# Side-chain swaps in a minibinder against a BTB domain-containing protein

The target is a BTB domain-containing protein from Amniota.

Target sequence: MACVACPRVGDSPFSSDKHAHLILAQMNKMRCGHNFCDVQLQVGEEAFKVHRLVLAASSPYFAALFTGGMKESSKDVVQILGVEAGIFQMLLDFIYTGIFTFVCYSE

Starting minibinder: QKISKADQNRVKAAAKFFGGAESPLLEEKPTKDGVVITLTMRMKKTGRIVRRRKSAKTPKQRRRALDELFVAALELAQDNQ

Structure prediction before any mutation:
């Protein structure tokens, strides 16, 4: 008689809760060290060296931007308009970490 | 007190870069004891108008409410995935 308490009949694949976070953390480390960066985004006076794949995977805006032109993507500097550099820095950090840091609220 | 341009620009940037929602607007209305701040966005996929509200009685609570509504804007803008 088959073991009715054993979960092997209803197979579920193993899933690691940490895996995606660990990969993203390594991609952020690569960003900070400028390793494998393939585009520079210019936002006002600030420049950000980043990975097209990470931005395109996380942002439909960048997916469209990087898919639309082979010439622009090969030159490695892209202007980003309509956002302040400080706000963009915060969003970029979120894209690479999933974390926002806000001013500490006192009680 | 008016919602600052910087706070409006944060929710606009969320909509711009994550794409699932549009036309963000923060509005502040007085209450008896303080203020209520409302974020309004339109979901692109459905056209539905979504609103999120936070109350605040002190300037520190107001700052927190604005930051929390910005997180809400990000989550709504990502939600079409």
């Amino acid at each position: 008689m088959a073991c009715v308490a054993c979960p092997r009949v209803g197979d579920s694949p193993f899933s690691s809760d940490k895996h995606a976070h660990l990969i993203l953390a390594q991609m952020n480390k690569m960003r900070c060290g400028h390793n494998f960066c393939d585009v520079q985004l210019q936002v006002g006076e600030e420049a950000f060296k980043v990975h097209r794949l990470v931005l395109a995977a996380s942002s439909p805006y960048f997916a469209a931007l990087f898919t639309g032109g082979m010439k622009e993507s090969s030159k490695d500097v892209v202007q980003i308009l309509g956002v302040e550099a400080g706000i963009f820095q915060m969003l970029l950090d979120f894209i690479y970490t999933g974390i926002f840091t806000f001013v500490c609220y006192s009680e | 007190q008016k919602i600052s341009k910087a706070d409006q620009n944060r929710v606009k940037a969320a909509a711009k870069f994550f794409g699932g929602a549009e036309s963000p607007l923060l509005e502040e209305k007085p209450t008896k004891d303080g203020v209520v701040i409302t974020l309004t966005m339109r979901m692109k996929k459905t056209g539905r108008i979504v609103r999120r509200r936070k109350s605040a009685k002190t300037p520190k609570q107001r700052r927190r409410a604005l930051d929390e509504l910005f997180v809400a804007a990000l989550e709504l803008a990502q939600d079409n995935q």

All structures and binding outcomes here come from computer prediction, and none has been measured.

## The N-terminus and the binder's phenylalanines

The first trial, K2S, scores about level with the starting design. Binder position 2 lies in a loop, and neither lysine nor serine keeps hold of the target from there. The starting design remains the current lead.

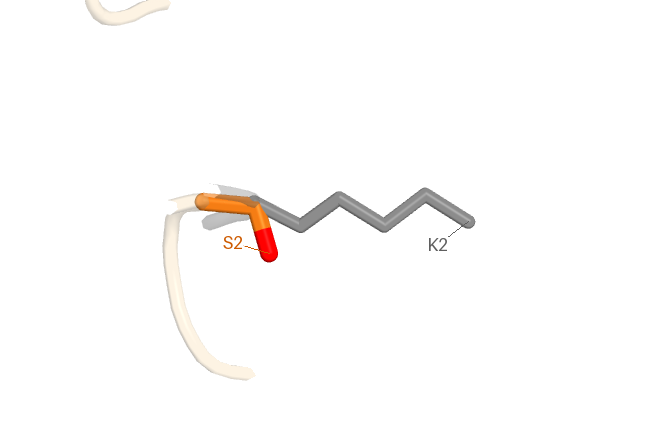
K2S, with the old side chain gray and the new one orange; target residues, blue in these close-ups, are too distant to appear here. Here and below, any dashes link polar atoms that lie close in one sampled model; the text goes by what most predictions agree on, which may be fewer bonds.

F17Y, in binder helix 1, also leaves the prediction about unchanged and is not kept. F17 sits among the target's Y61, F62, I80, V83, F88 and L91, and makes a backbone hydrogen bond to target S59. Tyrosine keeps all of these but I80, while a few contacts shift elsewhere. This hydrophobic pocket appears to tolerate a hydroxyl on the ring without rewarding it.

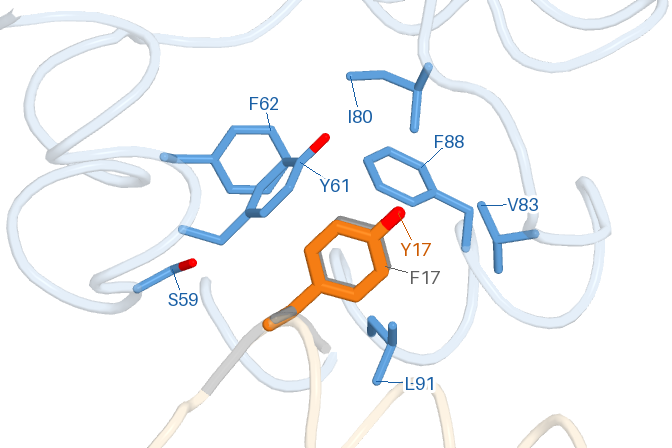
F17Y among target S59, Y61, F62, I80, V83, F88 and L91.

With F18T+F70K, the binder is predicted to bind far more weakly. In the current lead, F18 on helix 1 rests against target F94 and I95, and F70 on helix 2 covers target M90, L91, F100 and F102. The variant cannot be placed reliably on the target. A small polar residue and a charged one are probably poor partners for such a greasy surface, though their effects can't be separated.

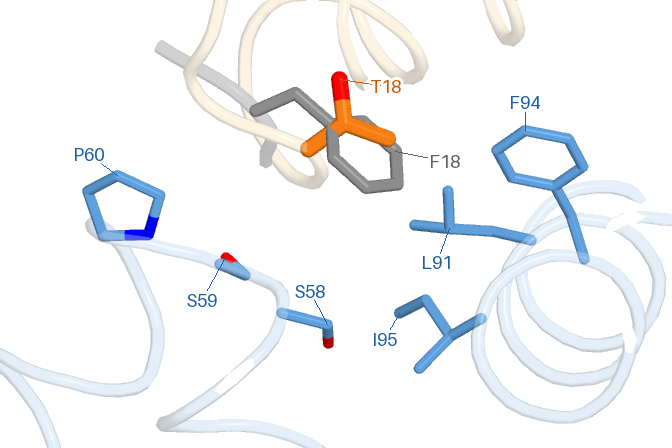
F18T with target residues including L91, F94 and I95.

## Around target Y105 and Y61

D67E scores below the current lead. On helix 2, D67 lies against target F102 and hydrogen-bonds to target Y105. Glutamate keeps the former contact but drops the bond, and binder R63 comes away from Y105 too. The charge is the same, so the extra methylene probably spoils the local fit.

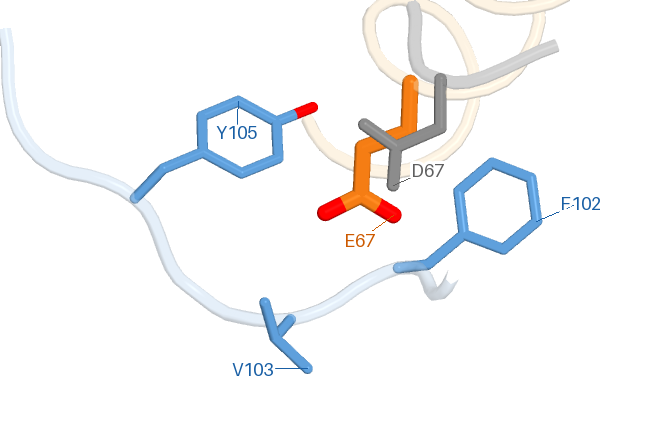
D67E beside target F102, V103 and Y105.

The next trial, A13I+R63K, comes out behind in the prediction. A13 on helix 1 only grazes target V83, I87 and L91, whereas isoleucine presses against V83 and I87. Lysine at binder position 63 meets target Y105 as arginine did. The contacts don't explain the setback, but they show that extra packing is no guarantee of a gain.

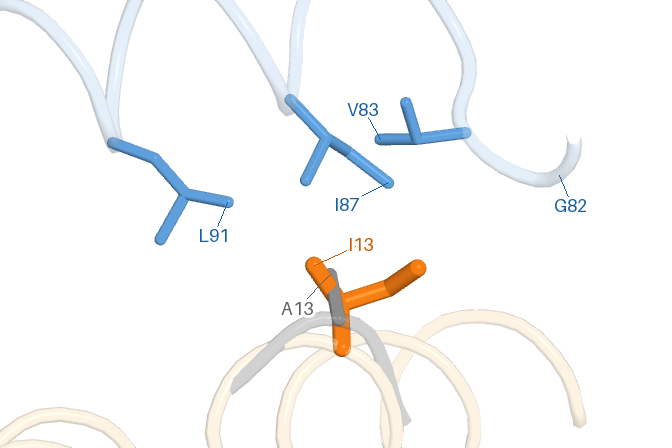
A13I near target G82, V83, I87 and L91.

K16H+R63Q is predicted to bind more tightly, and both swaps pass into the current lead. Histidine on helix 1 takes over lysine's contact with target Y61, while glutamine gives up arginine's contact with target Y105. A ring may suit Y61 better, or shedding positive charge may help, but neither swap is tested alone.

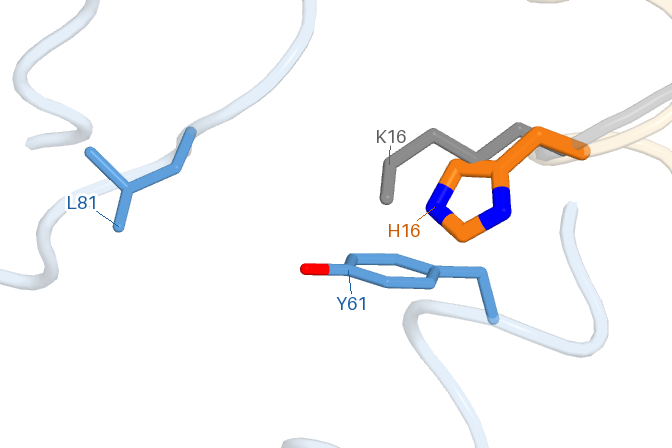
K16H next to target Y61 and L81.

Q63Y+D67Y scores far below this new lead. Binder position 63 goes from no lasting contact to brushing target F102, and Y67 lies against F102 as the aspartate did. Meanwhile the binder's F70 and V71 both lose F102, which suggests that the added rings displace existing hydrophobic packing.

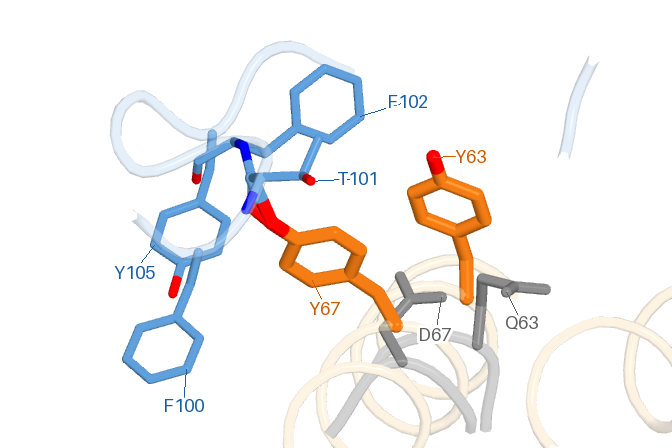
Q63Y+D67Y with target F100, T101, F102 and Y105.

## The hydrophobic surface from target F62 to F100

F17Q+Q78L falls far behind in the prediction. The current lead has F17 in its pocket and Q78, late in helix 2, against target F94, but the variant yields no dependable model of the complex. Putting a polar amide in the hydrophobic pocket is the likelier cause, although this trial cannot settle that.

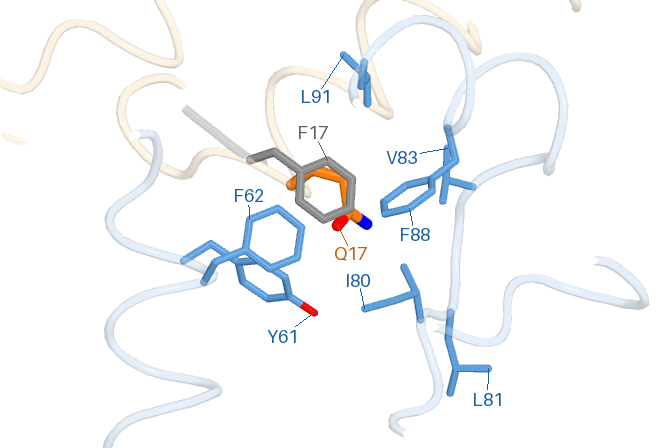
F17Q with target residues including Y61, F62, V83, F88 and L91.

For R10F, the prediction is weaker binding. R10 on helix 1 lies along target I87, while phenylalanine moves to target M90, L91 and F100. Binder F70 then loses M90 and L91, and binder D67 loses target F102. The new ring seems to compete for surface that helix 2 already covers.

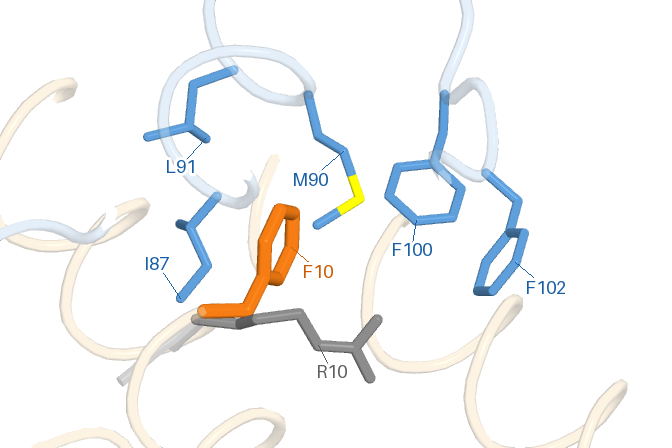
R10F near target I87, M90, L91, F100 and F102.

A77M+Q78L scores above the current lead and replaces it. Binder position 77 has no lasting target contact with either side chain, and leucine meets target F94 as glutamine did. Elsewhere, binder R10 picks up target M90, while binder F70 and V71 lose target L91 and F100, respectively. A nonpolar partner for F94 is a plausible source of the gain, though methionine may contribute. The result also points to F17Q as the trouble in the earlier pairing with Q78L.

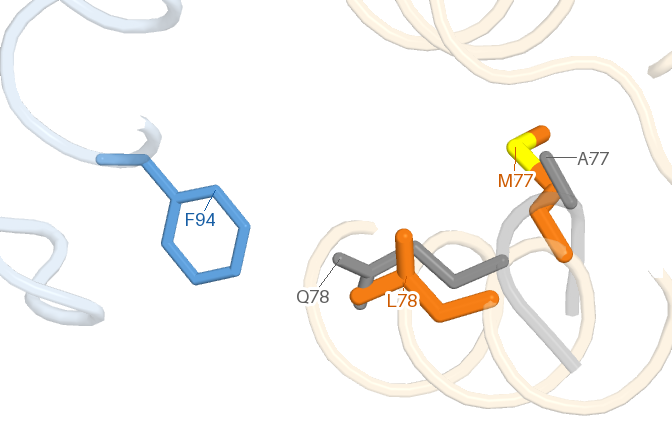
A77M+Q78L beside target F94.

F17I is predicted to bind much more weakly. Isoleucine keeps the backbone bond to target S59 and still touches target Y61, F62, F88 and L91, but misses I80 and V83. Binder F18 also loses target F94, and new contacts from binder A13 and H16 don't compensate. Hydrophobicity alone seems insufficient here, with the reach and flat shape of a six-membered ring mattering too.

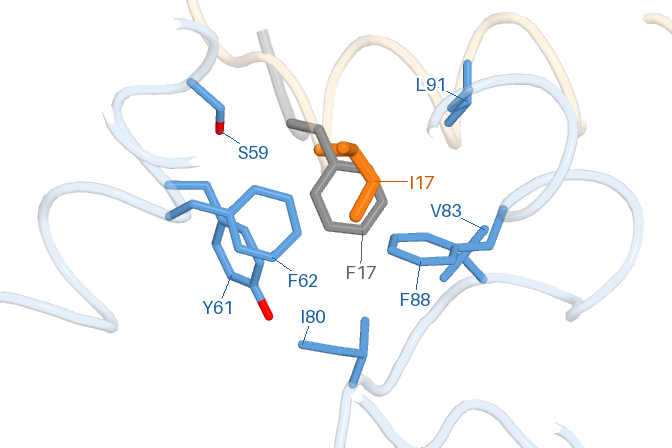
F17I among target S59, Y61, F62, I80, V83, F88 and L91.

The pair F17H+Q63F scores far below the current lead. Before the swaps, binder F17 fills its pocket and Q63 just skims target Y105; afterward, the binder's placement is too uncertain to read contacts from. Histidine is smaller and more polar than phenylalanine, so it probably suits the pocket poorly, but Q63F may share the blame.

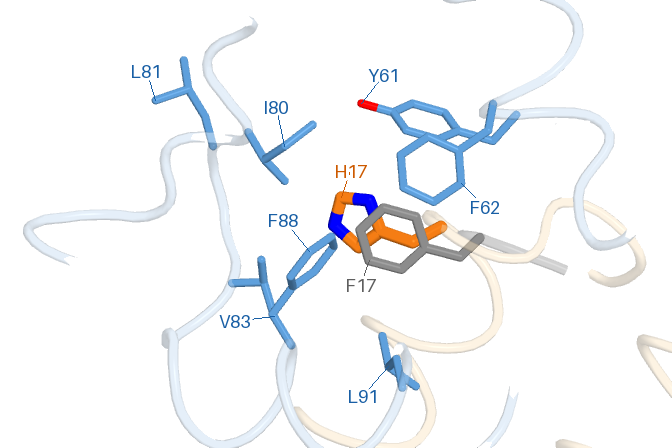
F17H with target residues including Y61, F62, I80, V83 and F88.

F17Y+F18Y comes out far behind in the prediction. Y17 lacks phenylalanine's contacts with target I80 and L91. Y18 keeps target F94 and I95, adds packing against L91 and hydrogen-bonds to its backbone. Helix 2 contacts shift as well, with binder L74 leaving target F100. Since F17Y alone was neutral in the starting design, suspicion falls on F18Y or the combination: one new bond may not repay the cost of moving two hydroxyls out of water.

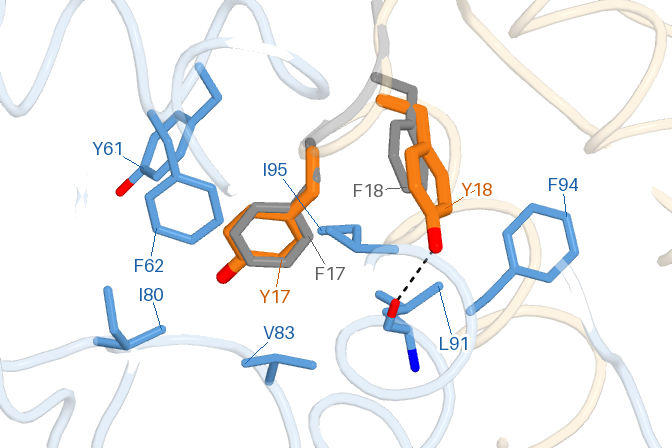
F17Y+F18Y with target residues including Y61, F62, L91, F94 and I95.

## From target F94 to the C-terminal loop

L74V comes out ahead in the prediction and joins the current lead. Leucine and valine both contact target F94 and F100 from helix 2, so the contacts alone don't account for the gain. The shorter side chain may simply fit more comfortably against the two rings.

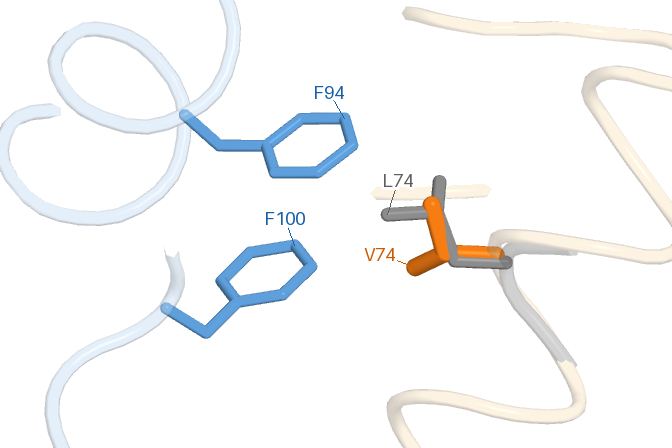
L74V next to target F94 and F100.

With R64Q+V74Y, predicted binding is far weaker. Glutamine loses the contact that R64, on helix 2, makes with target Y105, and tyrosine keeps target F94 but not F100. The binder's D67 and V71 also leave target F102. Crowding at position 74 would agree with valine's advantage over leucine, but losing the arginine could matter too.

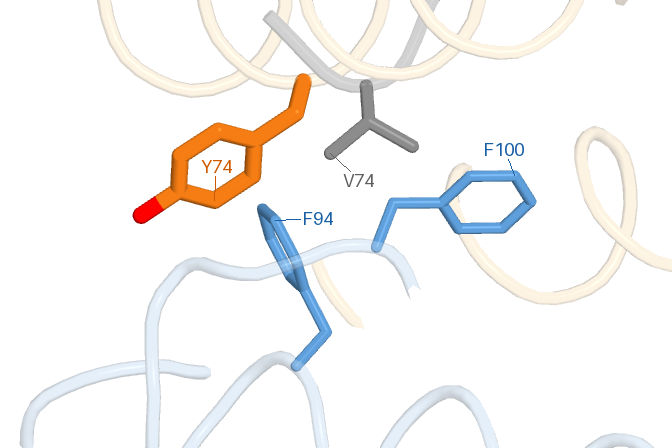
V74Y next to target F94 and F100.

R10W+H16V scores far below the current lead. Tryptophan retains arginine's contacts with target I87 and M90 and spreads onto L91 and F100, while valine touches target Y61 as histidine did. However, binder F18, Q63 and D67 lose target F94, Y105 and F102, respectively. As with R10F, a ring at position 10 seems to unsettle other contacts, though H16V may add to the loss.

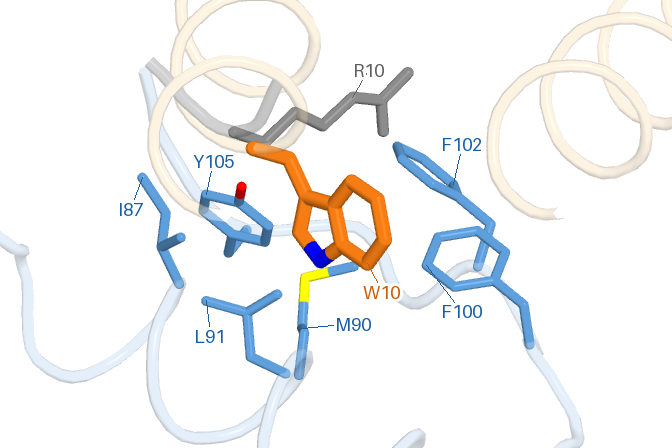
R10W near target I87, M90, L91, F100, F102 and Y105.

Q63F+L78R ends up far behind in the prediction. Q63 rests against target Y105 in the current lead, whereas phenylalanine only grazes target F102. Arginine abandons leucine's contact with target F94 and scarcely reaches target A57 and S58. Binder F70 and V71 also lose F102, and V74 loses target F100. Either swap, or both, could be disturbing how helix 2 sits.

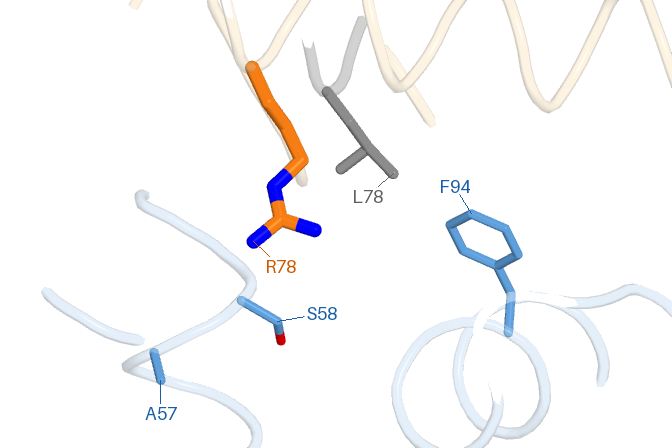
L78R with target A57, S58 and F94.

R64F+D67V is predicted to bind far more weakly. Binder R64 had packed against target Y105, and D67 had hydrogen-bonded to it while touching target F102. Neither replacement holds a contact, and binder Q63 and V71 lose Y105 and F102, respectively. Although this target loop is rich in aromatics, making the facing stretch of helix greasier doesn't appear to suit it.

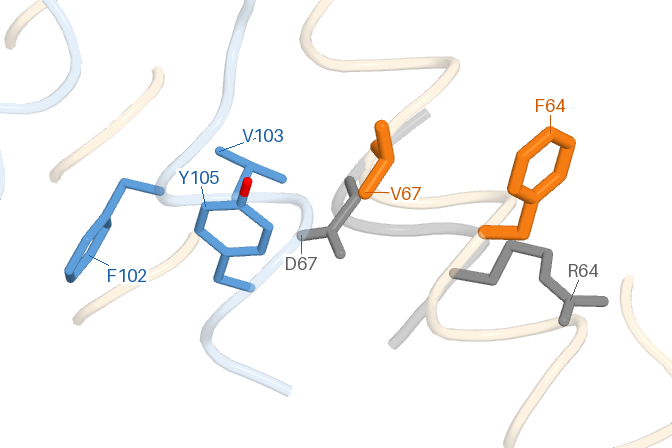
R64F+D67V beside target F102, V103 and Y105.

K60F scores about the same as the current lead and is not kept. K60 on helix 2 touches target E107, and phenylalanine keeps that contact while adding target Y105. The extra packing may offset a lost charge attraction, or this edge position may matter little.

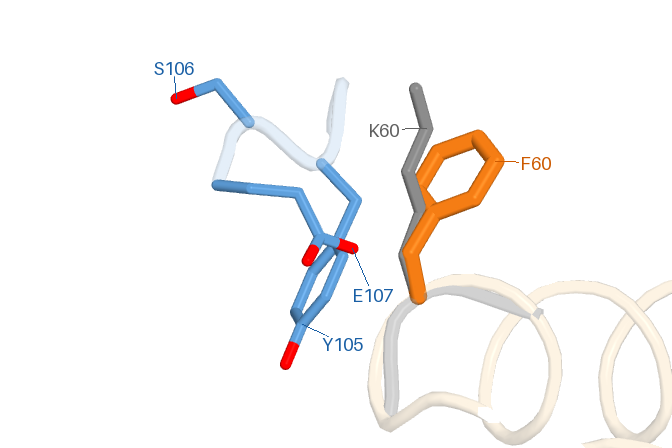
K60F near target Y105, S106 and E107.

## The interface as a whole

The best design carries K16H+R63Q+L74V+A77M+Q78L. It scores far above the starting design, and its interface is modelled with confidence.

Final sequence: QKISKADQNRVKAAAHFFGGAESPLLEEKPTKDGVVITLTMRMKKTGRIVRRRKSAKTPKQRQRALDELFVAAVELMLDNQ

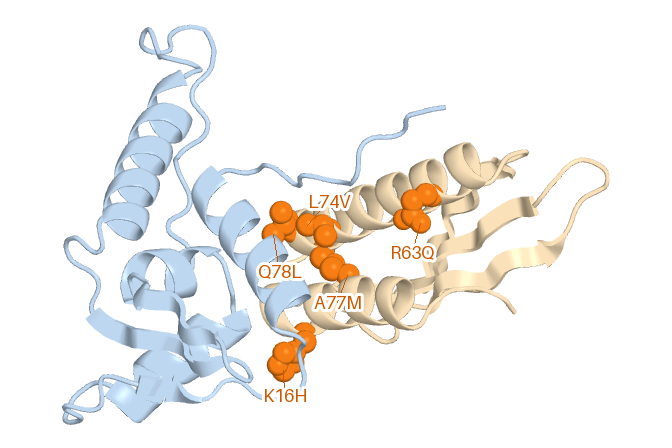
The final complex, with the target pale blue, the binder pale orange and the side chains that differ from the start as orange spheres.

On binder helix 1, the predictions favor phenylalanine at 17 to fill the pocket formed by target Y61, F62, I80, V83, F88 and L91. Tyrosine is tolerated as a lone swap, but isoleucine is not, and pairs containing glutamine or histidine there fare badly. They also favor keeping F18 against target F94 and I95, and arginine over an aromatic at 10, beside target I87 and M90. Histidine at 16, against target Y61, has support only as half of a pair.

On binder helix 2, the favored pattern is a nonpolar strip of F70, V71, V74 and L78 across target M90, F94, F100 and F102, with compact valine at 74 the only gain traced to a single swap. Next to it, polar Q63, R64 and D67 face target Y105, and aspartate is preferred even to glutamate at 67.

The predictions argue against polar or charged replacements in the hydrophobic core, and against aromatic rings at binder positions 10, 63, 64, 67 and 74, though much of that evidence comes from paired swaps. They favor side chains that fit their own patch of the target while leaving their neighbors' packing intact.